Mutating a minibinder against a Pseudofrankia helicase-associated domain-containing protein

Our target was a helicase-associated domain-containing protein from an unclassified Pseudofrankia, possibly just one domain of it: MSAPPDPAAEAEAAEFERGLHAIRVHAAGHGTTEVPHGYVDESGFPLAVWVAVQREAHLEQRLGDARRAALVRLPGWRWLWRLSARLDRCDLLRPHSELENDSSQAR

The starting binder was this: SRRKLELYRLMTEILDAFESGDEEAAKRALEELIRRAPEKFRDRLRSFYEKLKRSEGRISRKDAEEMVELFNEILA

The two are predicted to dock like this:
């Protein structure tokens, strides 16, 4: 072996594998990798935090290719938080047809 | 030279502007995103910008969902 195994690197890899296992279990039970804010799974694993850490690492170009590949294979995995509930709360602009009712009256 | 984190911040500004109904903030952030995004995504981003302009700053939920999917593609 050209260099001895680094115990810190091995511990970090084990932590990633625990999270990857946890998100796989979650997806199998729920049909999605979407995780509520603050979610901790049944085993006490802080899954929402772990997911956020992986996304941040990717955005900062610190996530290795193997880890990136493992995450994108998960059902429904997204780098930008999927925001169905957030879009429901958006003050999206009204369709143009609604504006025509307002303009039909002089003044 | 383009960093995914900077593009992500602009995307967040656009979503924040939609949540607050601030059309001008949405337009400004989208213009900047168009300038900084990889060239291959610029035409699709311009299409959303033009939709925002044509609808007097109003877009449908479907258009917003398509924009977010494009954002995810850019960040992939």
């Amino acid at each position: 072996m050209s260099a001895p195994p680094d115990p810190a690197a091995e511990a970090e890899a084990a932590e990633f594998e625990r999270g990857l296992h946890a998100i796989r279990v979650h997806a199998a039970g729920h049909g999605t990798t979407e995780v509520p804010h603050g979610y901790v799974d049944e085993s006490g694993f802080p899954l929402a935090v772990w997911v956020a850490v992986q996304r941040e690492a990717h955005l900062e170009q610190r996530l290795g290719d193997a880890r990136r590949a493992a995450l994108v294979r998960l059902p429904g995995w997204r780098w930008l938080w999927r925001l169905s509930a957030r879009l429901d709360r958006c003050d999206l602009l009204r369709p143009h047809s609604e504006l025509e009712n307002d303009s039909s009256q002089a003044r | 030279s383009r960093r995914k984190l900077e593009l992500y911040r602009l995307m967040t500004e656009i979503l924040d502007a939609f949540e607050s109904g601030d059309e001008e903030a949405a337009k400004r952030a989208l213009e900047e995103l168009i300038r900084r995004a990889p060239e291959k995504f610029r035409d699709r981003l311009r299409s959303f910008y033009e939709k925002l302009k044509r609808s007097e700053g109003r877009i449908s939920r479907k258009d917003a969902e398509e924009m977010v999917e494009l954002f995810n593609e850019i960040l992939a």

All the structures and binding effects here were predicted rather than measured, and they may be mistaken.

We began by changing the binder's arginine 61 to tyrosine, valine 68 to leucine, glutamate 69 to arginine and alanine 76 to arginine. This made predicted binding weaker, so the starting design remained the parent, our best so far. The variant had no reliable placement on the target. In the parent, Arg61 and Glu69, on helix 4, formed salt bridges with the target's Asp88 and Arg78. Removing one charge and reversing the other may have been the cost.

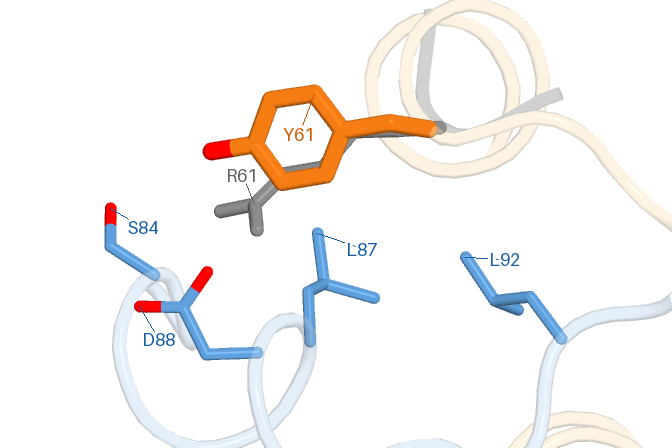
Arginine 61 to tyrosine, overlaid on the parent's pose near the target's Ser84, Leu87 and Asp88, with the old side chain gray, the new one orange and target residues blue. Here and below, any dashes link polar atoms that lie close in one sampled model; a bond that most other predictions lack is treated as absent in the text.

Carrying arginine 58 to aspartate, glutamate 65 to alanine, phenylalanine 71 to tyrosine and asparagine 72 to phenylalanine, the binder was expected to attach far less firmly. Its position became uncertain. Phe71 had rested on the target's Leu80, while Asn72 hydrogen-bonded to the target backbone at Trp79 and Leu80. A phenyl ring cannot make those bonds, which offered one possible explanation.

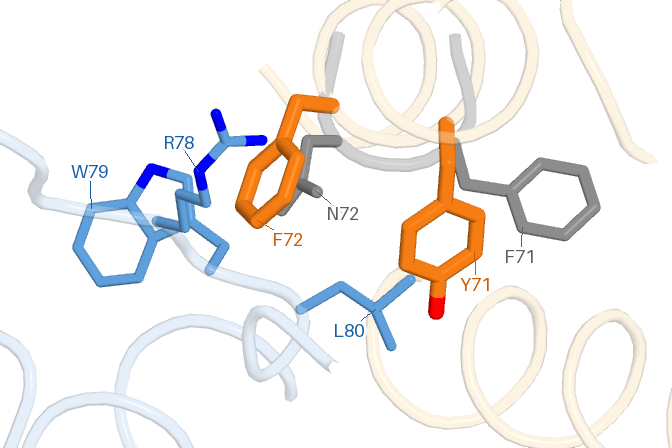
Asparagine 72 to phenylalanine and phenylalanine 71 to tyrosine, overlaid on the parent's pose by the target's Arg78, Trp79 and Leu80.

The model said that isoleucine 59 to leucine left the interface about as strong as before, and the parent stayed. This loop residue only grazed the target, at Leu92 and Leu93 before and Arg94 afterward, so a similar side chain presumably mattered little.

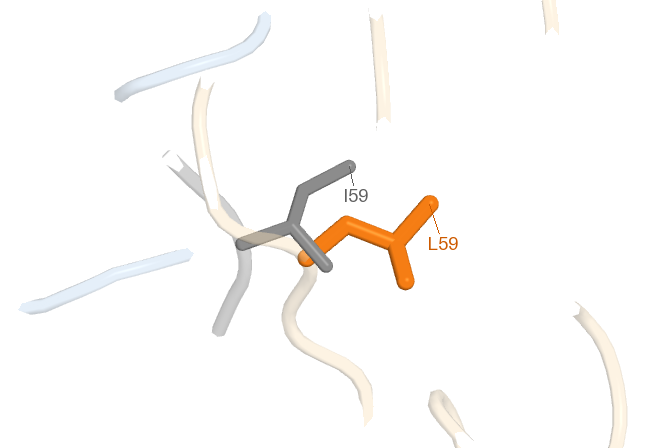
Isoleucine 59 to leucine, with no target residue near enough to draw.

According to the prediction, the tyrosine 8 to isoleucine variant bound worse than the parent. No dependable pose emerged. From helix 1, Tyr8 had lain against the target's Leu59 and Leu80. Isoleucine is hydrophobic too, but it is shorter and probably could not span both leucines as the ring did.

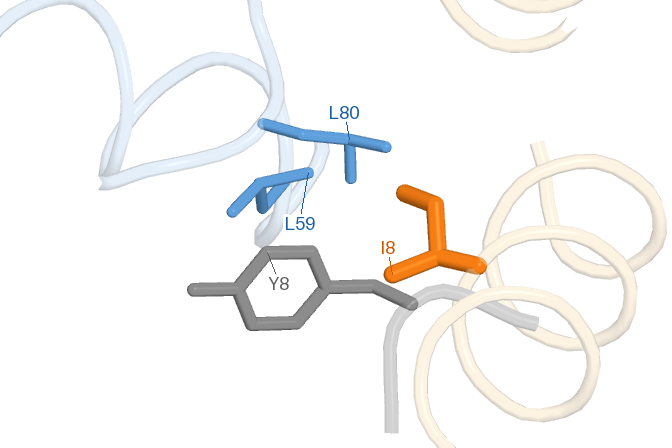
Tyrosine 8 to isoleucine, with the target's Leu59 and Leu80.

Changing lysine 4 to leucine made predicted binding stronger, and this variant became the parent. On helix 1, Lys4 had touched the target's His58 and Leu59 and hydrogen-bonded to the histidine. Leucine gave up that bond but kept the packing, and the binder's Leu15 and Leu75 now reached the target's Leu80 and Trp79, respectively. A compact hydrophobic side chain seemed to suit this patch better than a charged one.

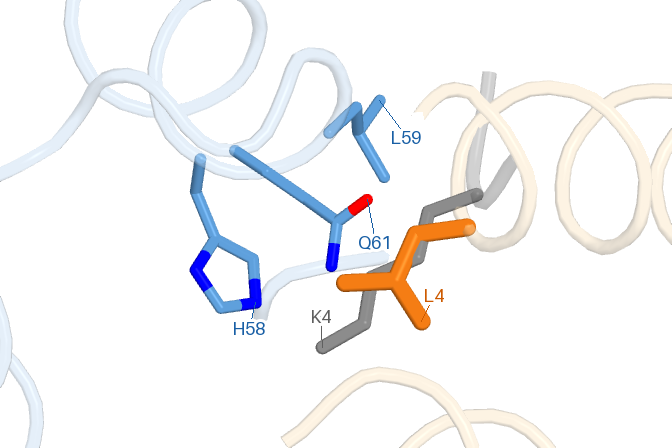
Lysine 4 to leucine, beside the target's His58, Leu59 and Gln61.

With leucine 4 to phenylalanine, leucine 15 to tryptophan, aspartate 16 to tyrosine and glutamate 65 to glutamine, the binder was predicted to hold on much less firmly. We got no trustworthy structure of the complex. Large rings may have crowded the spots where Leu4 met the target's His58 and Leu59 and where Leu15 met its Leu80. Tyrosine also lacked the charge that had paired Asp16 with the target's Arg86.

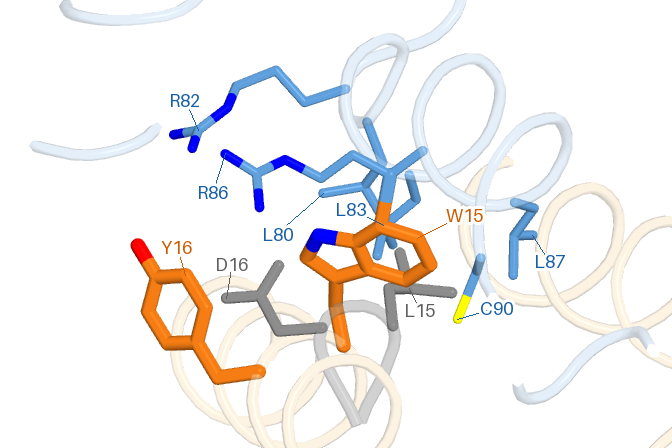
Leucine 15 to tryptophan and aspartate 16 to tyrosine, near the target's Leu80, Leu83 and Arg86.

In the model, arginine 2 to tyrosine, glutamate 19 to aspartate, isoleucine 59 to tryptophan and glutamate 65 to aspartate strengthened the interface, and all four were carried forward. The binder shifted. Glu65 had leaned on the target's Leu87, whereas Asp65 formed a salt bridge with its Arg82. Residue 19 traded salt bridges to the target's Arg86 and Arg89 for hydrogen bonds with Ser84 and Arg86, and the binder's Asp16 lost its bridge too. Tyr2 and Trp59 made little or no contact. The shorter acids may have suited the new pose, but no mutation could take sole credit.

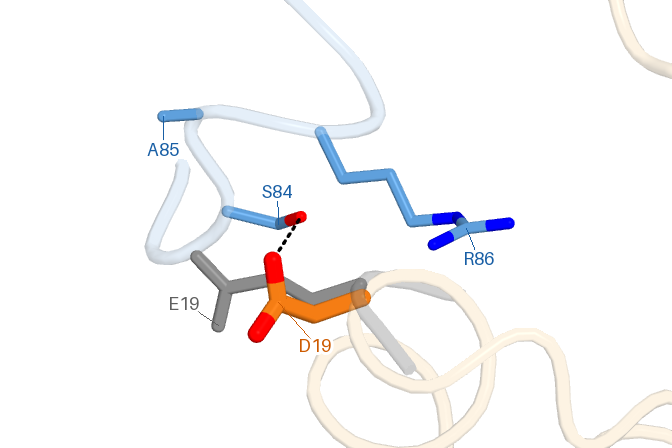
Glutamate 19 to aspartate, with the old binder overlaid on the new pose by the target's Ser84, Ala85 and Arg86.

The variant with leucine 4 to asparagine, tyrosine 8 to asparagine, glutamate 69 to tryptophan and leucine 75 to phenylalanine was predicted to bind far worse than the parent. It could not be placed with confidence. Small polar side chains had replaced two residues covering the target's Leu59, probably a poor match for that greasy surface. Glu69's partner on the target, Arg78, also lost its countercharge, and a bulkier ring replaced Leu75 beside the target's Trp79.

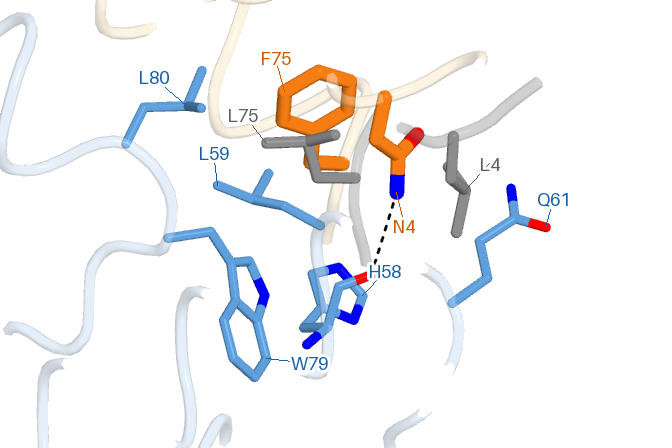
Leucine 75 to phenylalanine and leucine 4 to asparagine, near the target's His58, Leu59 and Trp79.

Mutating leucine 4 to tyrosine, leucine 15 to alanine, phenylalanine 18 to tyrosine and phenylalanine 71 to threonine made computed binding much weaker. The pose was unresolved. Leu15 and Phe71 had both pressed against the target's Leu80, so shrinking them together may have stripped away much of its hydrophobic cover.

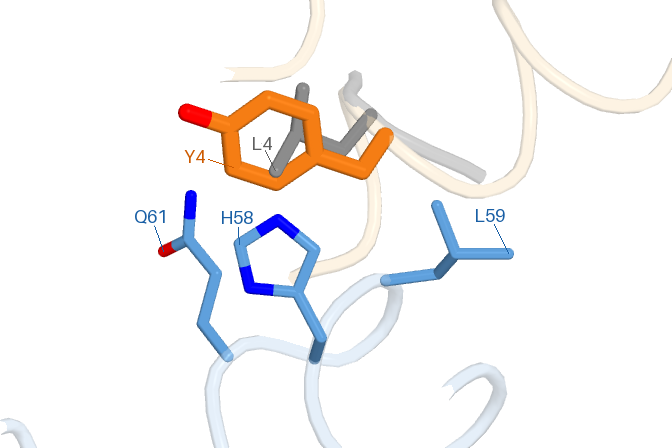
Leucine 4 to tyrosine, overlaid on the parent's pose by the target's His58, Leu59 and Gln61.

Carrying leucine 15 to phenylalanine, aspartate 16 to tyrosine, arginine 61 to glutamate and asparagine 72 to arginine, the binder was expected to attach far less firmly. No convincing pose was found. Glu61 should have relieved the repulsion between Arg61 and the target's Arg82, and Asp16 had no steady contact to lose in this parent. Suspicion therefore fell on positions 15 and 72, both next to the target's Leu80.

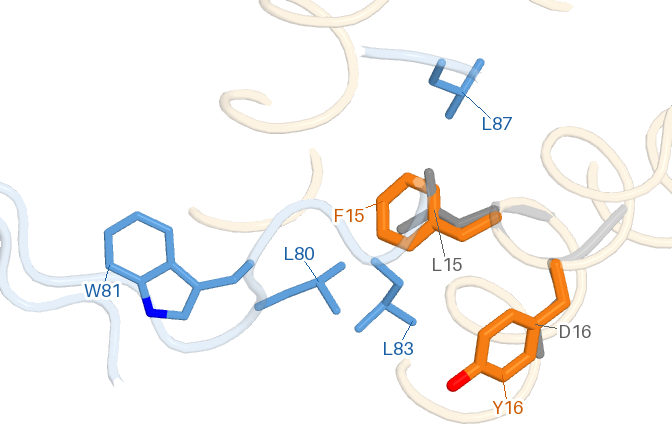
Leucine 15 to phenylalanine and aspartate 16 to tyrosine, overlaid on the parent's pose near the target's Leu80, Leu83 and Leu87.

The model said that serine 1 to methionine, phenylalanine 18 to leucine, aspartate 19 to serine and serine 20 to histidine weakened the interface. The binder moved, and residue 18 went from the target's Leu87 to its Leu92, while Ser19 lacked the aspartate's hydrogen bonds. Perhaps more importantly, Tyr8 came away from the target's Arg55, and Leu15 from its Leu80.

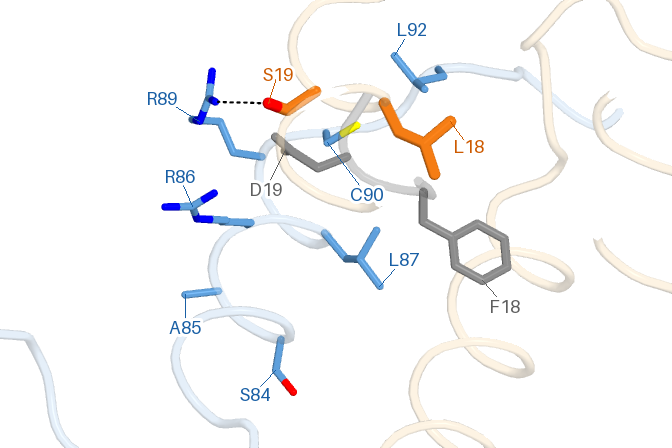
Aspartate 19 to serine and phenylalanine 18 to leucine, near the target's Ser84, Arg86, Leu87 and Leu92.

According to the prediction, the variant with leucine 4 to phenylalanine, leucine 5 to methionine, aspartate 19 to glutamate and asparagine 72 to lysine bound much worse than the parent. Its placement was unreliable. Both leucines had sat on the target's Leu59. Lysine may also have been too long to reproduce Asn72's hydrogen bonds to the target backbone, and it brought positive charge near the target's Arg78.

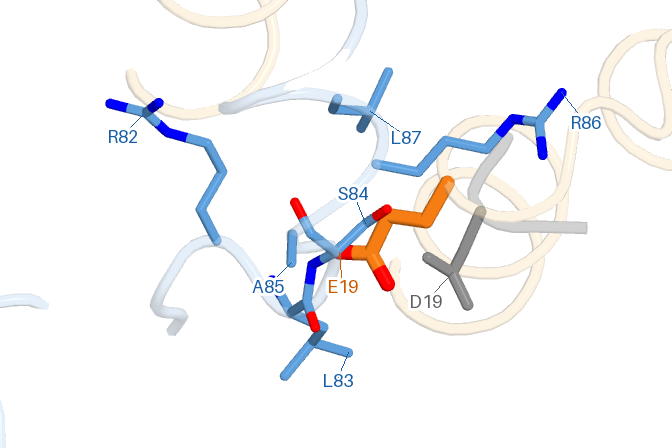
Aspartate 19 to glutamate, overlaid on the parent's pose by the target's Ser84, Ala85 and Arg86.

Changing phenylalanine 18 to leucine and glutamate 56 to glycine made predicted binding stronger, giving us a new parent. Phe18 had touched the target's Arg86 and Leu87, yet neither new residue made steady contact. Instead, the pose shifted, Asp19 left the target's Ser84, and Asp16 regained its salt bridge with the target's Arg86. The benefit therefore looked indirect. Leu18 had also appeared in a losing variant, so we could not credit it alone.

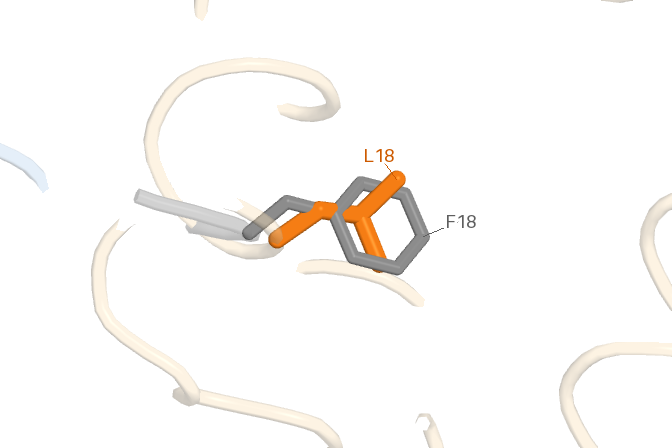
Phenylalanine 18 to leucine, with the old binder overlaid on the new pose and no target residue near enough to draw.

With aspartate 19 to glutamate alone, the binder was predicted to attach less firmly. Asp19 had only brushed the target's Arg86, whereas the longer glutamate packed against it and formed a salt bridge, as the pose changed. Those contacts did not explain the loss, a reminder that an added salt bridge need not improve a design.

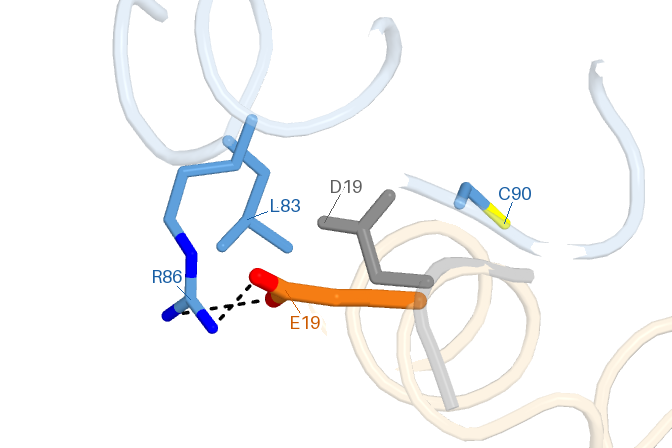
Aspartate 19 to glutamate, with the old binder overlaid on the new pose near the target's Leu83, Arg86 and Cys90.

In the model, threonine 12 to isoleucine, leucine 15 to aspartate, aspartate 16 to proline and aspartate 22 to serine greatly weakened the interface. The binder repositioned, taking residue 12 from the target's Ala85 to its Arg94, and residue 15 from its Leu80 to Leu83 and Ser84. Proline gave up Asp16's salt bridges with the target's Arg86 and Arg89, and may have strained helix 1 as well.

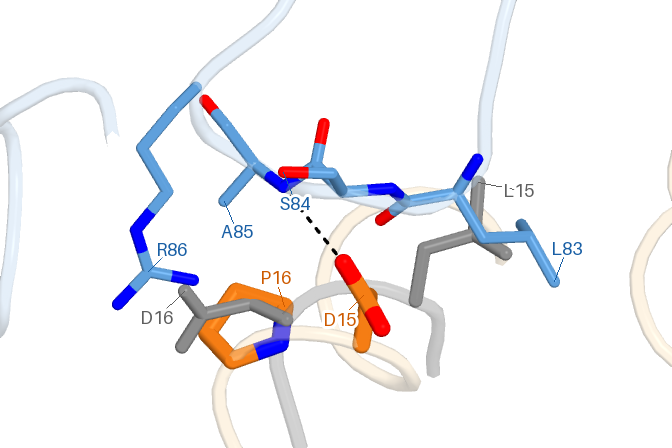
Leucine 15 to aspartate and aspartate 16 to proline, with the old binder overlaid on the new pose by target residues Leu83 to Arg86.

The valine 68 to tyrosine variant was predicted to bind worse than the parent. Valine, on helix 4, had scarcely reached the target. Tyrosine packed against the target's Leu80, Trp81 and Arg82 and hydrogen-bonded to the backbone there. But the binder shifted, and Tyr8, Leu15 and Asp16 lost their respective target partners Arg55, Leu80 and Arg86. The ring apparently made its own contacts at the expense of helix 1.

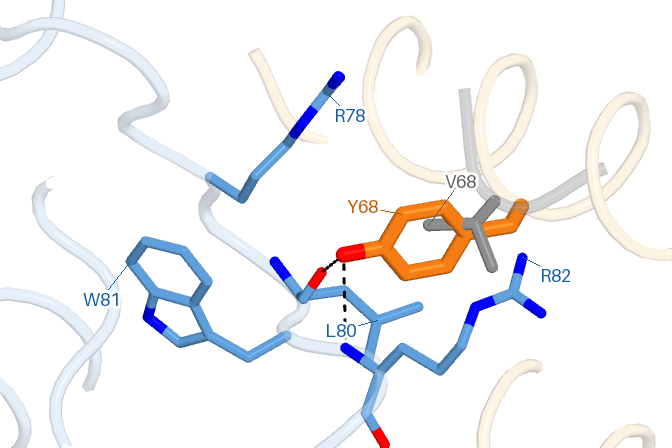
Valine 68 to tyrosine, with the target's Arg78, Leu80, Trp81 and Arg82.

Changing methionine 11 to glutamine and asparagine 72 to threonine made computed binding far weaker. The model could not settle on a pose. Glutamine put a polar group where Met11 had touched the target's Leu80, and threonine was probably too short to replace Asn72's hydrogen bonds to the target backbone.

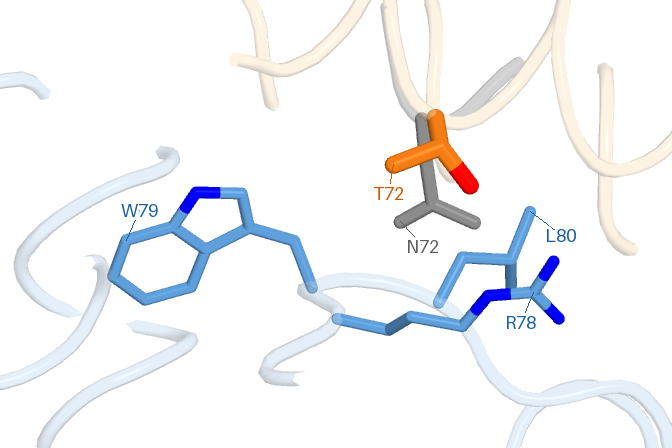
Asparagine 72 to threonine, overlaid on the parent's pose by the target's Arg78, Trp79 and Leu80.

The best design overall was therefore the parent that had gained Leu18 and Gly56, on top of Tyr2, Leu4, Asp19, Trp59 and Asp65. It had a confidently modelled interface and was predicted to bind far better than the starting design.

Its sequence was this: SYRLLELYRLMTEILDALDSGDEEAAKRALEELIRRAPEKFRDRLRSFYEKLKRSGGRWSRKDADEMVELFNEILA

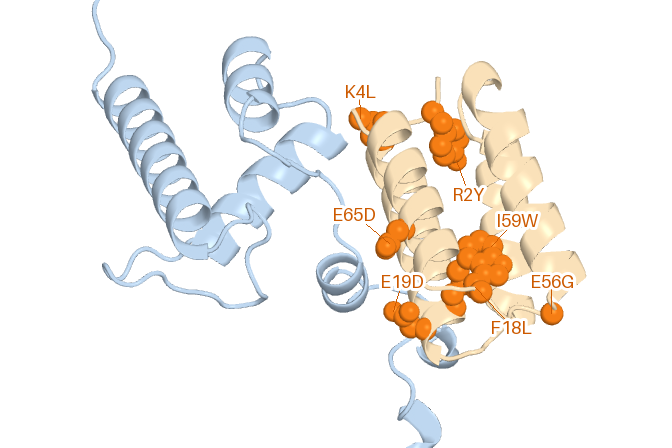
The whole final complex, with the target pale blue, the binder pale orange and the side chains that differ from the start as orange spheres.

So what did this target want? The predictions favored hydrophobic cover from binder helices 1 and 4. Leu4 and Leu5 lay on the target's Leu59, while Met11, Leu15, Phe71 and Leu75 gathered around its Leu80, and Tyr8 spanned both. Single mutations supported leucine over lysine at position 4 and tyrosine over isoleucine at position 8.

Around that core, the predictions favored Asn72 for bonding to the target backbone at Trp79 and Leu80, and acids facing the target's arginines: Asp16 toward Arg86 and Arg89, Asp65 toward Arg82, and Glu69 toward Arg78. Every variant that replaced Leu15 or Asn72 fared far worse, although neither was ever changed alone.

The changes to avoid, by these predictions, were small, polar or oversized replacements in the hydrophobic core, glutamate in place of Asp19, and a bulky ring at position 68. Those last two added contacts but moved the binder, and both lowered predicted binding.